Design review of a minibinder against a Streptomyces CopY family transcriptional regulator

Target sequence: MVEEKQDGLPPRGRPRRGPGELEASVLAALVGAPGPVTAGWVRERIDPALAYTTVVTTLTRLHGKQAVVRRREGRSYRWSAVVDAAGLAARRMHQVLNNESDRGAVLSRFVAELPPDDERSLRLKLGTTKSAGTGS

Starting binder, 90 residues: MDEKLRQALINAFRNHGIEDEDDKDLALEVLEIQYDSLMGRPKPTEAGARQMIREFRDFYADLFNVSKKDPEDDMRLMLEIIIENVRAAQ

The two are predicted to dock like this:
């Protein structure tokens, strides 16, 4: 039973989020945006008290993780999400795999340690993917 | 920030640690926003200008994972330009 509401605890007067919470908030704001937006737009949507530099740093870190893209329009950049938070997590998992020389060993250990529900979900997803179904 | 000032700051910001033109342009966007915030105060000060440049240097160093010493000469030149504008606004 998970009854702990984030909003119900005393976050009132708390001046800032942890780094991972801010990245998630920025990404969520971009996912909900009507199109490419400025860092100023993001700041106003999340928390106008945030420093502009903090928002740009967060956007740039997301850009380095390939979770967002940016395009210059005049003197300002406009940002848009490439992926939501789940897509960001998936990208990090791909980066871990890509940094290993023995991909097969990593995949073996990952699969062996999956909880049953996750294993079931993965089997369903792989069964609906492209007909390159070697099962590897 | 007017175009003359912007160009002067671009000329002063020659940091070779940023090779990507997009990254340079992003850094200049931040600098312009910080400058507009400083000069939008009822009474901009030289202390405010120094704080602005420290914040920009810290932002730059963190964002591009470089030593704060690497852009020190550029930061000093930019600060001089900004202080001249603060003094002119007095």
């Amino acid at each position: 039973m998970v009854e702990e509401k984030q909003d119900g605890l005393p976050p009132r007067g708390r001046p800032r989020r942890g780094p991972g919470e801010l990245e998630a908030s920025v990404l969520a704001a971009l996912v909900g945006a009507p199109g490419p937006v400025t860092a100023g737009w993001v700041r106003e949507r999340i928390d106008p008290a945030l420093a502009y530099t903090t928002v740009v740093t967060t956007l740039t870190r997301l850009h380095g993780k390939q979770a967002v893209v940016r395009r210059r329009e005049g003197r300002s950049y406009r940002w848009s999400a490439v992926v939501d938070a789940a897509g960001l997590a998936a990208r990090r998992m791909h980066q871990v795999l890509n940094n290993e020389s023995d991909r097969g060993a990593v995949l073996s250990r990952f699969v062996a340690e999956l909880p049953p529900d996750d294993e079931r979900s993965l089997r369903l997803k792989l069964g609906t993917t492209k007909s390159a179904g070697t099962g590897s | 920030m007017d175009e003359k000032l912007r160009q002067a700051l671009i000329n002063a910001f020659r940091n070779h640690g940023i090779e990507d033109e997009d990254d340079k342009d992003l850094a200049l966007e931040v600098l312009e926003i910080q400058y507009d915030s400083l000069m939008g105060r009822p009474k901009p000060t030289e202390a405010g200008a120094r704080q602005m440049i420290r914040e920009f240097r810290d932002f730059y160093a963190d964002l591009f994972n470089v030593s704060k010493k690497d852009p020190e000469d550029d930061m000093r030149l930019m600060l001089e330009i900004i202080i001249e504008n603060v003094r002119a606004a007095q």

The site on this CopY family regulator combined a helical surface, including Tyr52, Thr53, Val56, Thr57 and Thr60, with strands bearing Ser76, Tyr77 and Trp79. Alongside these uncharged residues, target Arg61, Arg70, Arg72 and Arg75 supplied positive charge. The starting binder met the site mainly through its second and third helices.

All structures and outcomes here were computed predictions, with nothing measured experimentally. Each design was made from the incumbent, the best binder up to that point, and compared with it. Every mutation was in the binder.

1. With p.Asp22Val and p.Glu29Ile, the modelled interface deteriorated sharply. In binder helix 2, Asp22 had hydrogen-bonded to target Tyr77, and Glu29 to target Tyr52 and the Tyr77 backbone. Branched hydrocarbon side chains cannot make such bonds, which may explain why no reliable binding pose emerged, though neither mutation was tested alone.

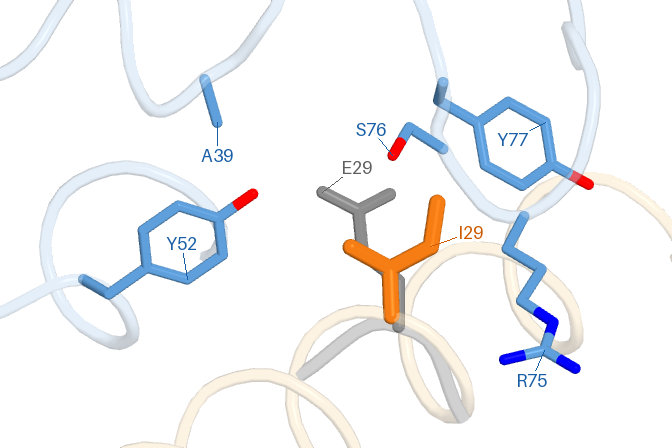
The p.Glu29Ile mutation laid onto the earlier pose, with the old side chain gray, the new one orange and target residues, including Tyr52, Ser76 and Tyr77, blue. Here and below, any dashes link polar atoms that lie close in one sampled model; only those that persist from model to model count as bonds in the text.

2. Combining p.Asp25Pro and p.Glu29Gly made the modelled interface much worse, leaving the binder's placement uncertain. Binder Asp25 had formed a salt bridge with target Arg72 and rested against Tyr77, while glycine removed the hydrogen-bonding side chain of binder Glu29. Proline and glycine both tend to destabilize helices, so helix 2 itself may have suffered.

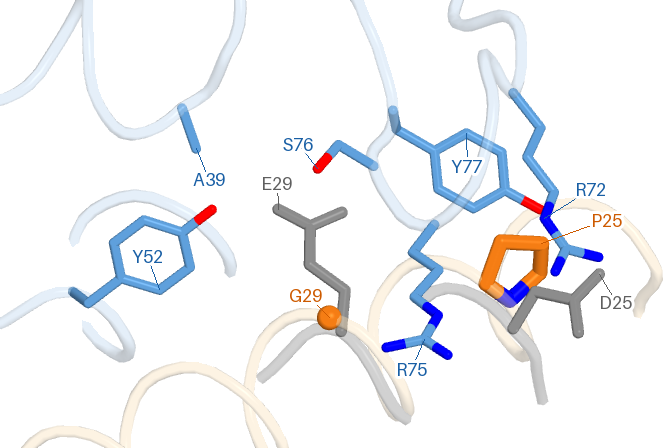
The p.Asp25Pro and p.Glu29Gly mutations on the earlier pose, near target Tyr52, Arg72 and Tyr77.

3. On its own, p.Val30Arg caused a large deterioration in the modelled interface. Binder Val30 had nestled against target Tyr52 and Val56 from helix 2, and the variant had no dependable pose. A long, charged side chain probably fitted poorly on this hydrophobic patch.

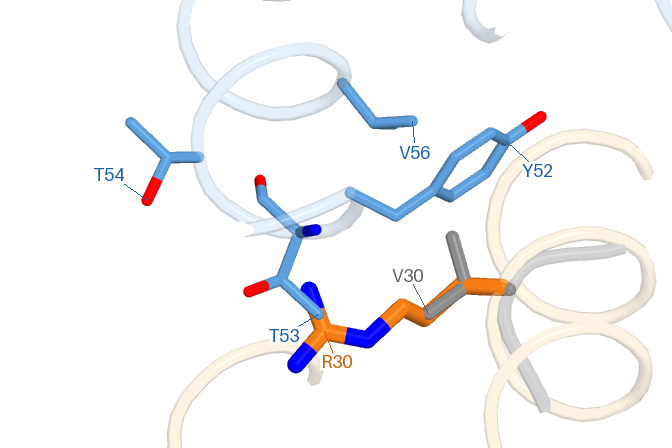
The p.Val30Arg mutation on the earlier pose, beside target Tyr52, Thr53 and Val56.

4. After p.Asp22Pro and p.Asp23Leu, the modelled interface deteriorated severely. Binder Asp22 had bonded to target Tyr77, and binder Asp23 had paired with target Arg70; their replacements could not be placed with confidence. Losing two acids beside an arginine was a plausible cause, as was proline's constraint on the backbone.

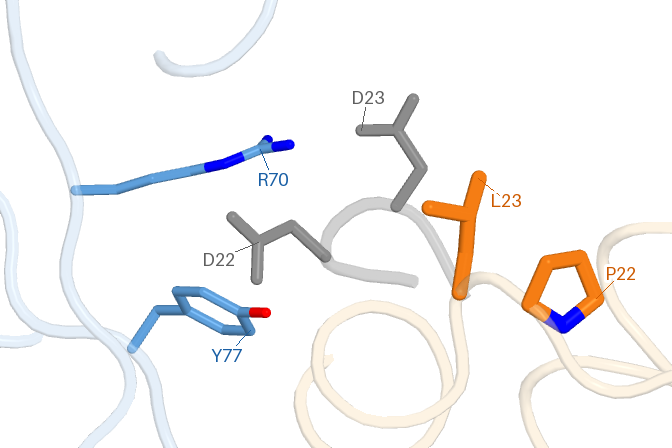
The p.Asp22Pro and p.Asp23Leu mutations on the earlier pose, with target Arg70 and Tyr77.

5. The design carrying p.Asp22Met and p.Leu63Ser had a poorer modelled interface. Binder Met22 only grazed target Arg70 and Tyr77, without the aspartate's hydrogen bonds. In helix 3, binder Leu63 had touched target Thr57 and Thr60, whereas the smaller serine reached only Thr60. The binder also shifted, and its Glu3 lost a salt bridge to target Arg75. Either mutation could have been responsible.

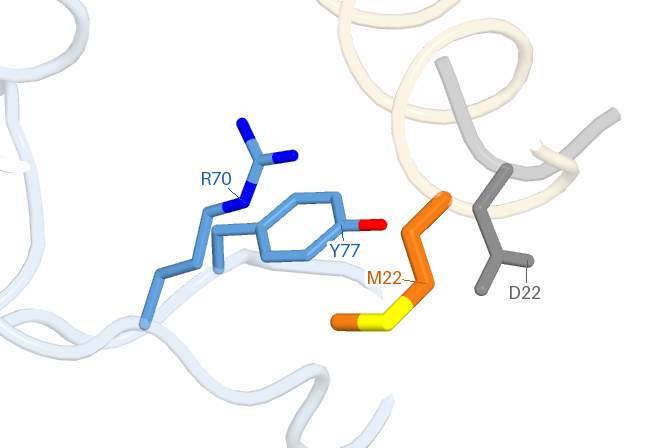
The p.Asp22Met mutation near target Arg70 and Tyr77, with the old binder laid onto the new pose.

6. Together, p.Glu29Asp and p.Glu32Gln degraded the modelled interface greatly, and no convincing pose remained. Aspartate kept the charge of binder Glu29 but may have been too short to reach target Tyr52. Glutamine kept the length of binder Glu32 but lacked the charge for its salt bridge with target Arg75.

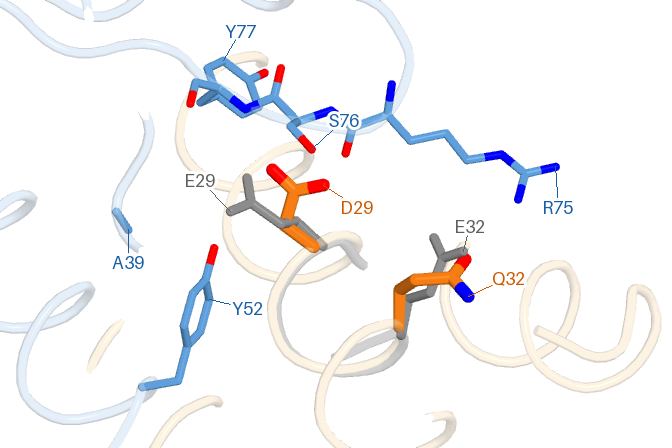
The p.Glu29Asp and p.Glu32Gln mutations on the earlier pose, near target Tyr52, Arg75 and Tyr77.

7. With p.Asp25Ser and p.Asp62Glu, the modelled interface improved greatly, and this design became the incumbent. Binder Ser25 exchanged the salt bridge to target Arg72 for a hydrogen bond, still lying against Arg72 and Tyr77. In helix 3, binder Glu62 kept the salt bridge to target Arg61 and added packing against Thr57 and Arg61, presumably through its extra methylene. Elsewhere, binder Glu55 met target Thr53, binder Glu3 lost its bridge to target Arg75, and binder Arg6 no longer sat near the like charges of target Arg72 and Arg75. The gain could not be assigned to either mutation alone.

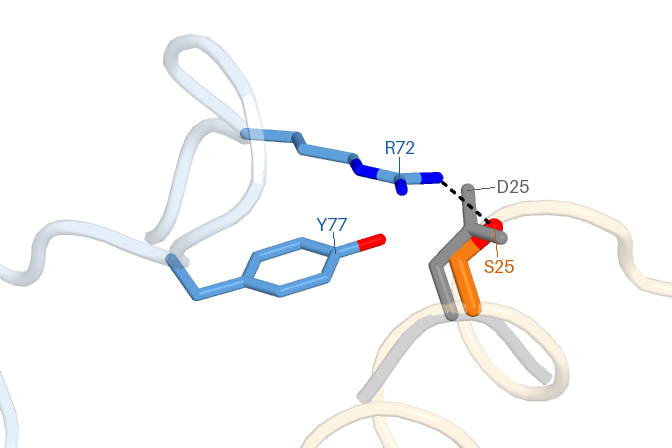
The p.Asp25Ser mutation with target Arg72 and Tyr77.

8. The pair p.Asp23Ile and p.Phe59Thr brought a steep deterioration in the modelled interface. Isoleucine removed the charge that binder Asp23 had offered target Arg70, and threonine removed the ring that binder Phe59 had laid on target Val56 from helix 3. Either loss might account for the lack of a reliable pose.

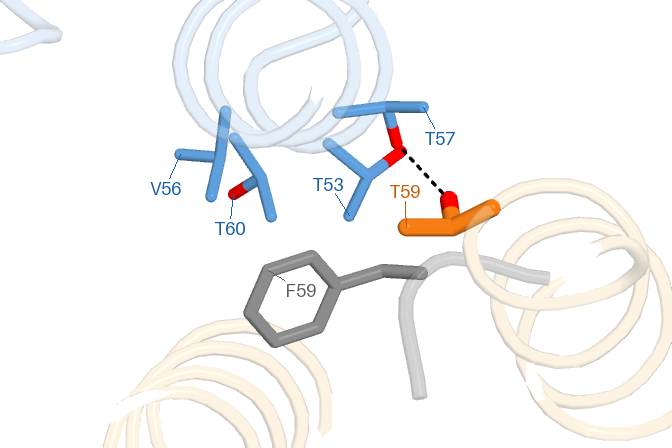
The p.Phe59Thr mutation with target Thr53, Val56, Thr57 and Thr60.

9. When p.Asp23Ser and p.Glu62Lys were introduced, the modelled interface deteriorated. The salt bridges to target Arg70 and Arg61 disappeared, the binder adopted another pose, and neither new residue held a lasting contact. Lysine may have been repelled by target Arg61, although its effect was not isolated.

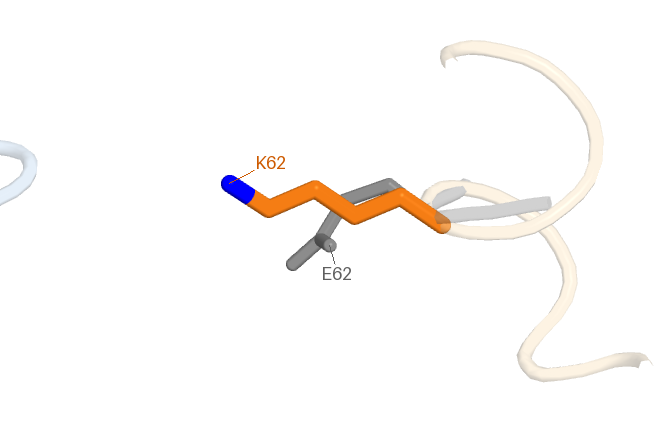
The p.Glu62Lys mutation, with the old binder laid onto the new pose and no target residue near enough to draw.

10. The single mutation p.Asp22Glu left the quality of the modelled interface about level and was not retained. In the incumbent, binder Asp22 had bridged to target Arg70 and hydrogen-bonded to Tyr77. The longer glutamate made no persistent contact, and the binder sat differently. The contacts did not explain the even result.

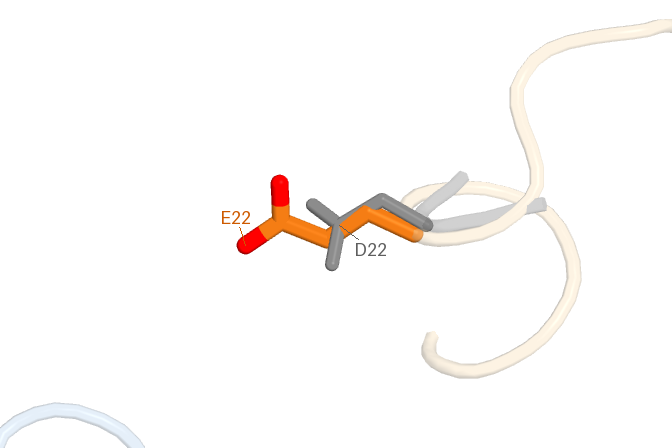
The p.Asp22Glu mutation, with the old binder laid onto the new pose and no target residue within drawing range.

11. With p.Ile33Thr, the modelled interface improved, giving a new incumbent. Binder Thr33, in helix 2, leaned on target Tyr52 as isoleucine had, while binder Glu29 lost its contacts with target Ser76 and the Tyr77 backbone. A smaller, more polar side chain may have suited this spot, but no new contact accounted for the gain.

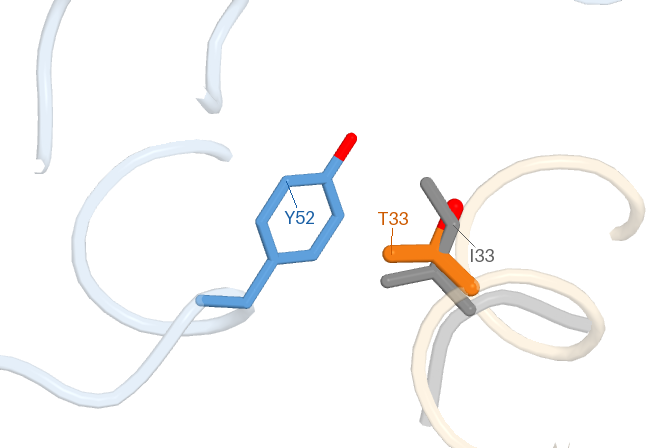
The p.Ile33Thr mutation beside target Tyr52.

12. Introducing p.Met39Leu made no appreciable difference to the modelled interface, and the incumbent stayed. Neither side chain at this helix 2 position steadily touched the target, consistent with a neutral exchange.

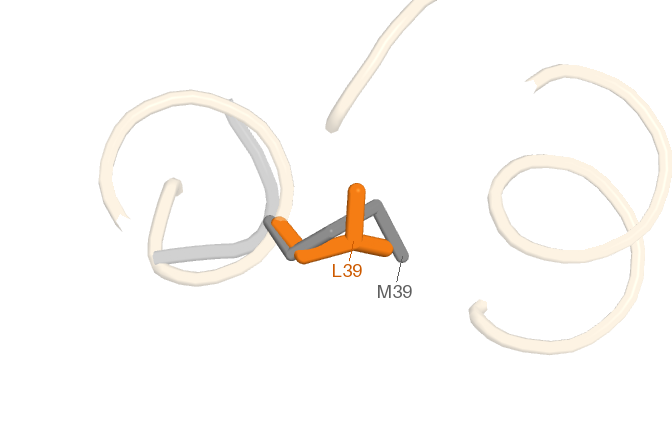
The p.Met39Leu mutation, with no target residue near enough to draw.

13. Under p.Phe59Lys, the modelled interface deteriorated sharply. Binder Phe59 had covered target Thr53 and Val56, and the lysine variant found no trustworthy pose. A flexible, charged chain was probably a poor substitute for a flat ring against those methyl groups.

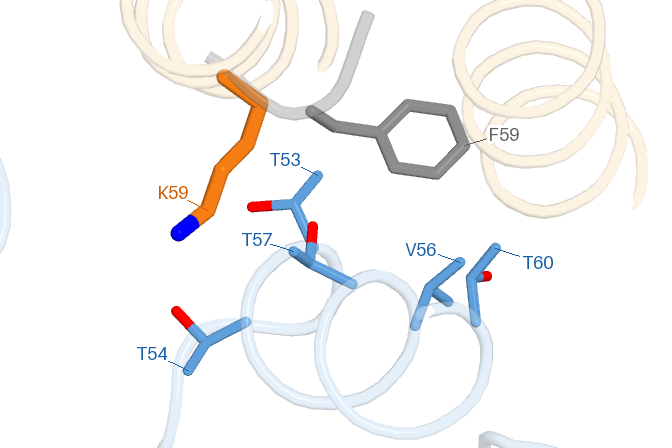
The p.Phe59Lys mutation near target Thr53, Val56 and Thr57.

14. The design with p.Asp22Ala and p.Leu26Ala had a far poorer modelled interface and no well-defined pose. Binder Leu26 had reached from helix 2 to target Val56, Tyr77 and Trp79, spanning the helical and strand parts of the site. Alanine probably left that space underfilled, but the polar side chain of binder Asp22 was removed at the same time.

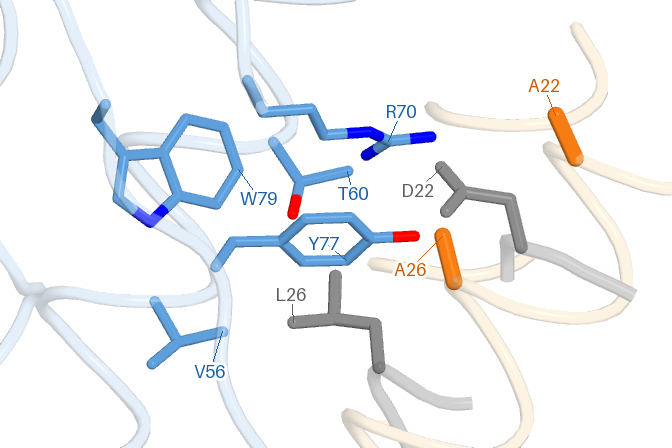
The p.Asp22Ala and p.Leu26Ala mutations with target Val56, Arg70, Tyr77 and Trp79.

15. Following p.Phe59Leu, the modelled interface deteriorated greatly. Binder Leu59 still touched target Thr53 and Val56 and added Thr57, while binder Leu26 and Leu63 gained contacts with target Arg70 and Thr60, respectively. These additions did not explain the decline, which suggested that the ring's shape or area mattered beyond hydrophobicity alone.

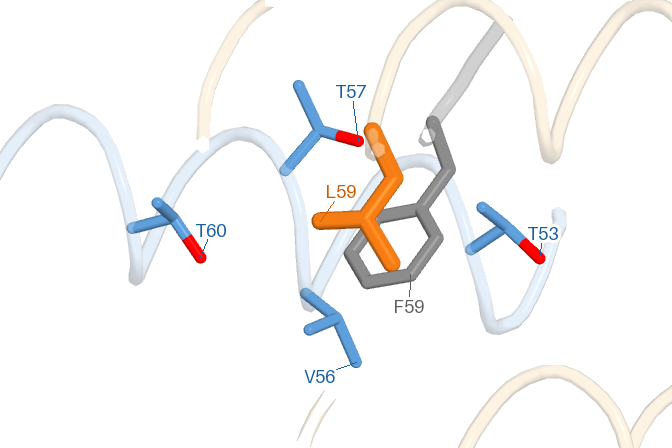
The p.Phe59Leu mutation with target Thr53, Val56, Thr57 and Thr60.

16. By itself, p.Glu29Pro made the modelled interface much worse, with no reliable pose. Binder Glu29 had retained its hydrogen bond to target Tyr52. Proline could not supply it and may also have kinked helix 2, so the bond's own contribution remained uncertain.

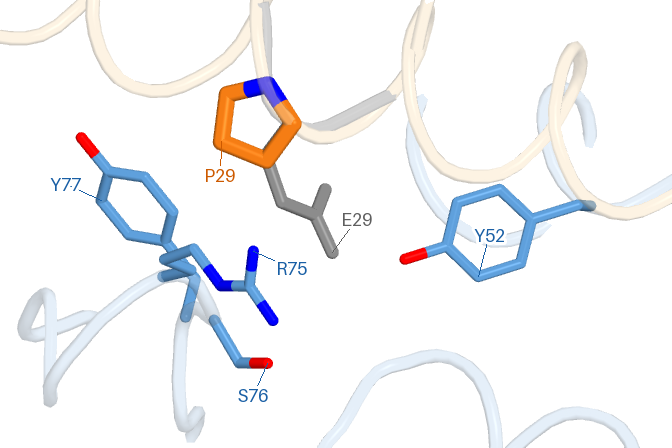
The p.Glu29Pro mutation on the earlier pose, near target Tyr52, Ser76 and Tyr77.

17. The mutation p.Phe59Arg led to a severe deterioration of the modelled interface. Where binder Phe59 had rested on target Thr53 and Val56, arginine gave no credible placement. Its large, planar but charged group apparently could not stand in for an aromatic ring.

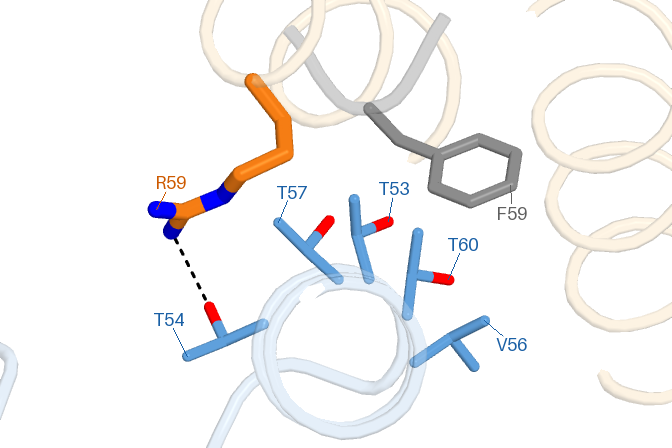
The p.Phe59Arg mutation near target Thr53, Val56 and Thr57.

18. With p.Leu26Val and p.Gln34Tyr, the modelled interface deteriorated steeply and the pose became uncertain. Valine may have fallen short of target Val56, Tyr77 and Trp79, which binder Leu26 had contacted. Further along helix 2, tyrosine may have crowded target Thr53, against which binder Gln34 had lain. The two effects could not be separated.

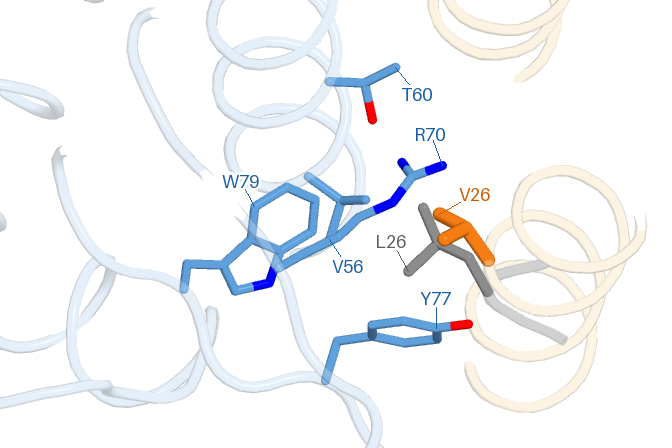
The p.Leu26Val mutation with target Val56, Tyr77 and Trp79.

19. Pairing p.His16Gln with p.Pro71Ile left the modelled interface about as good as before, and neither was kept. These positions, in binder helices 1 and 4, had no stable target contact before or after. Binder Glu29 regained its contacts with target Ser76 and the Tyr77 backbone, without evident benefit.

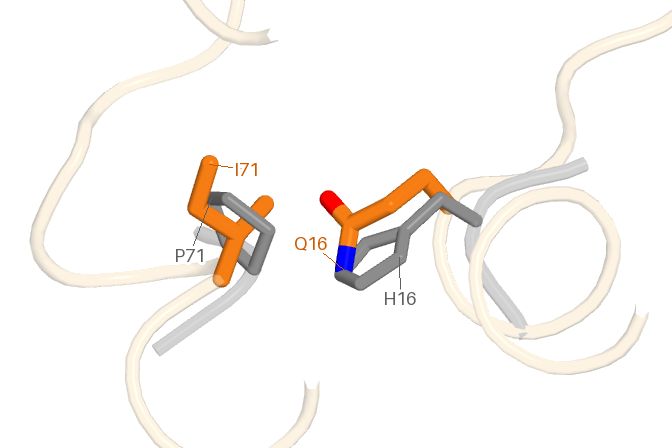
The p.His16Gln and p.Pro71Ile mutations, with no target residue near enough to draw.

The best overall was design 11, carrying p.Asp25Ser, p.Ile33Thr and p.Asp62Glu. Its interface was predicted with confidence and was far better than that of the starting model.

Final sequence: MDEKLRQALINAFRNHGIEDEDDKSLALEVLETQYDSLMGRPKPTEAGARQMIREFRDFYAELFNVSKKDPEDDMRLMLEIIIENVRAAQ

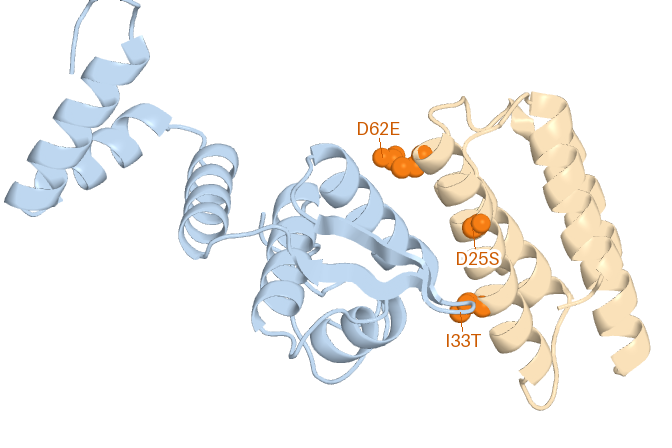
The whole final complex, with the target pale blue, the binder pale orange and side chains that differ from the start as orange spheres.

The predictions favored a binder with a hydrophobic center: Leu26 against target Val56, Tyr77 and Trp79, a compact Val30 against target Tyr52 and Val56, and an aromatic Phe59 over target Thr53 and Val56. Evidence was firmest for binder Phe59, where even leucine fared badly.

Around that center, they favored binder acids facing target arginines: Asp22 and Asp23 toward Arg70, Glu32 toward Arg75, and Glu62 toward Arg61. Binder Glu29 offered a hydrogen bond to target Tyr52, while the binder's small, polar Ser25 and Thr33 met target Arg72 and Tyr52, respectively. Many of these polar preferences rested on paired mutations and were less certain. The models argued against positive charge at binder positions 30 and 59 and proline within helix 2, and more tentatively against shrinking Leu26 or stripping away the remaining interface acids.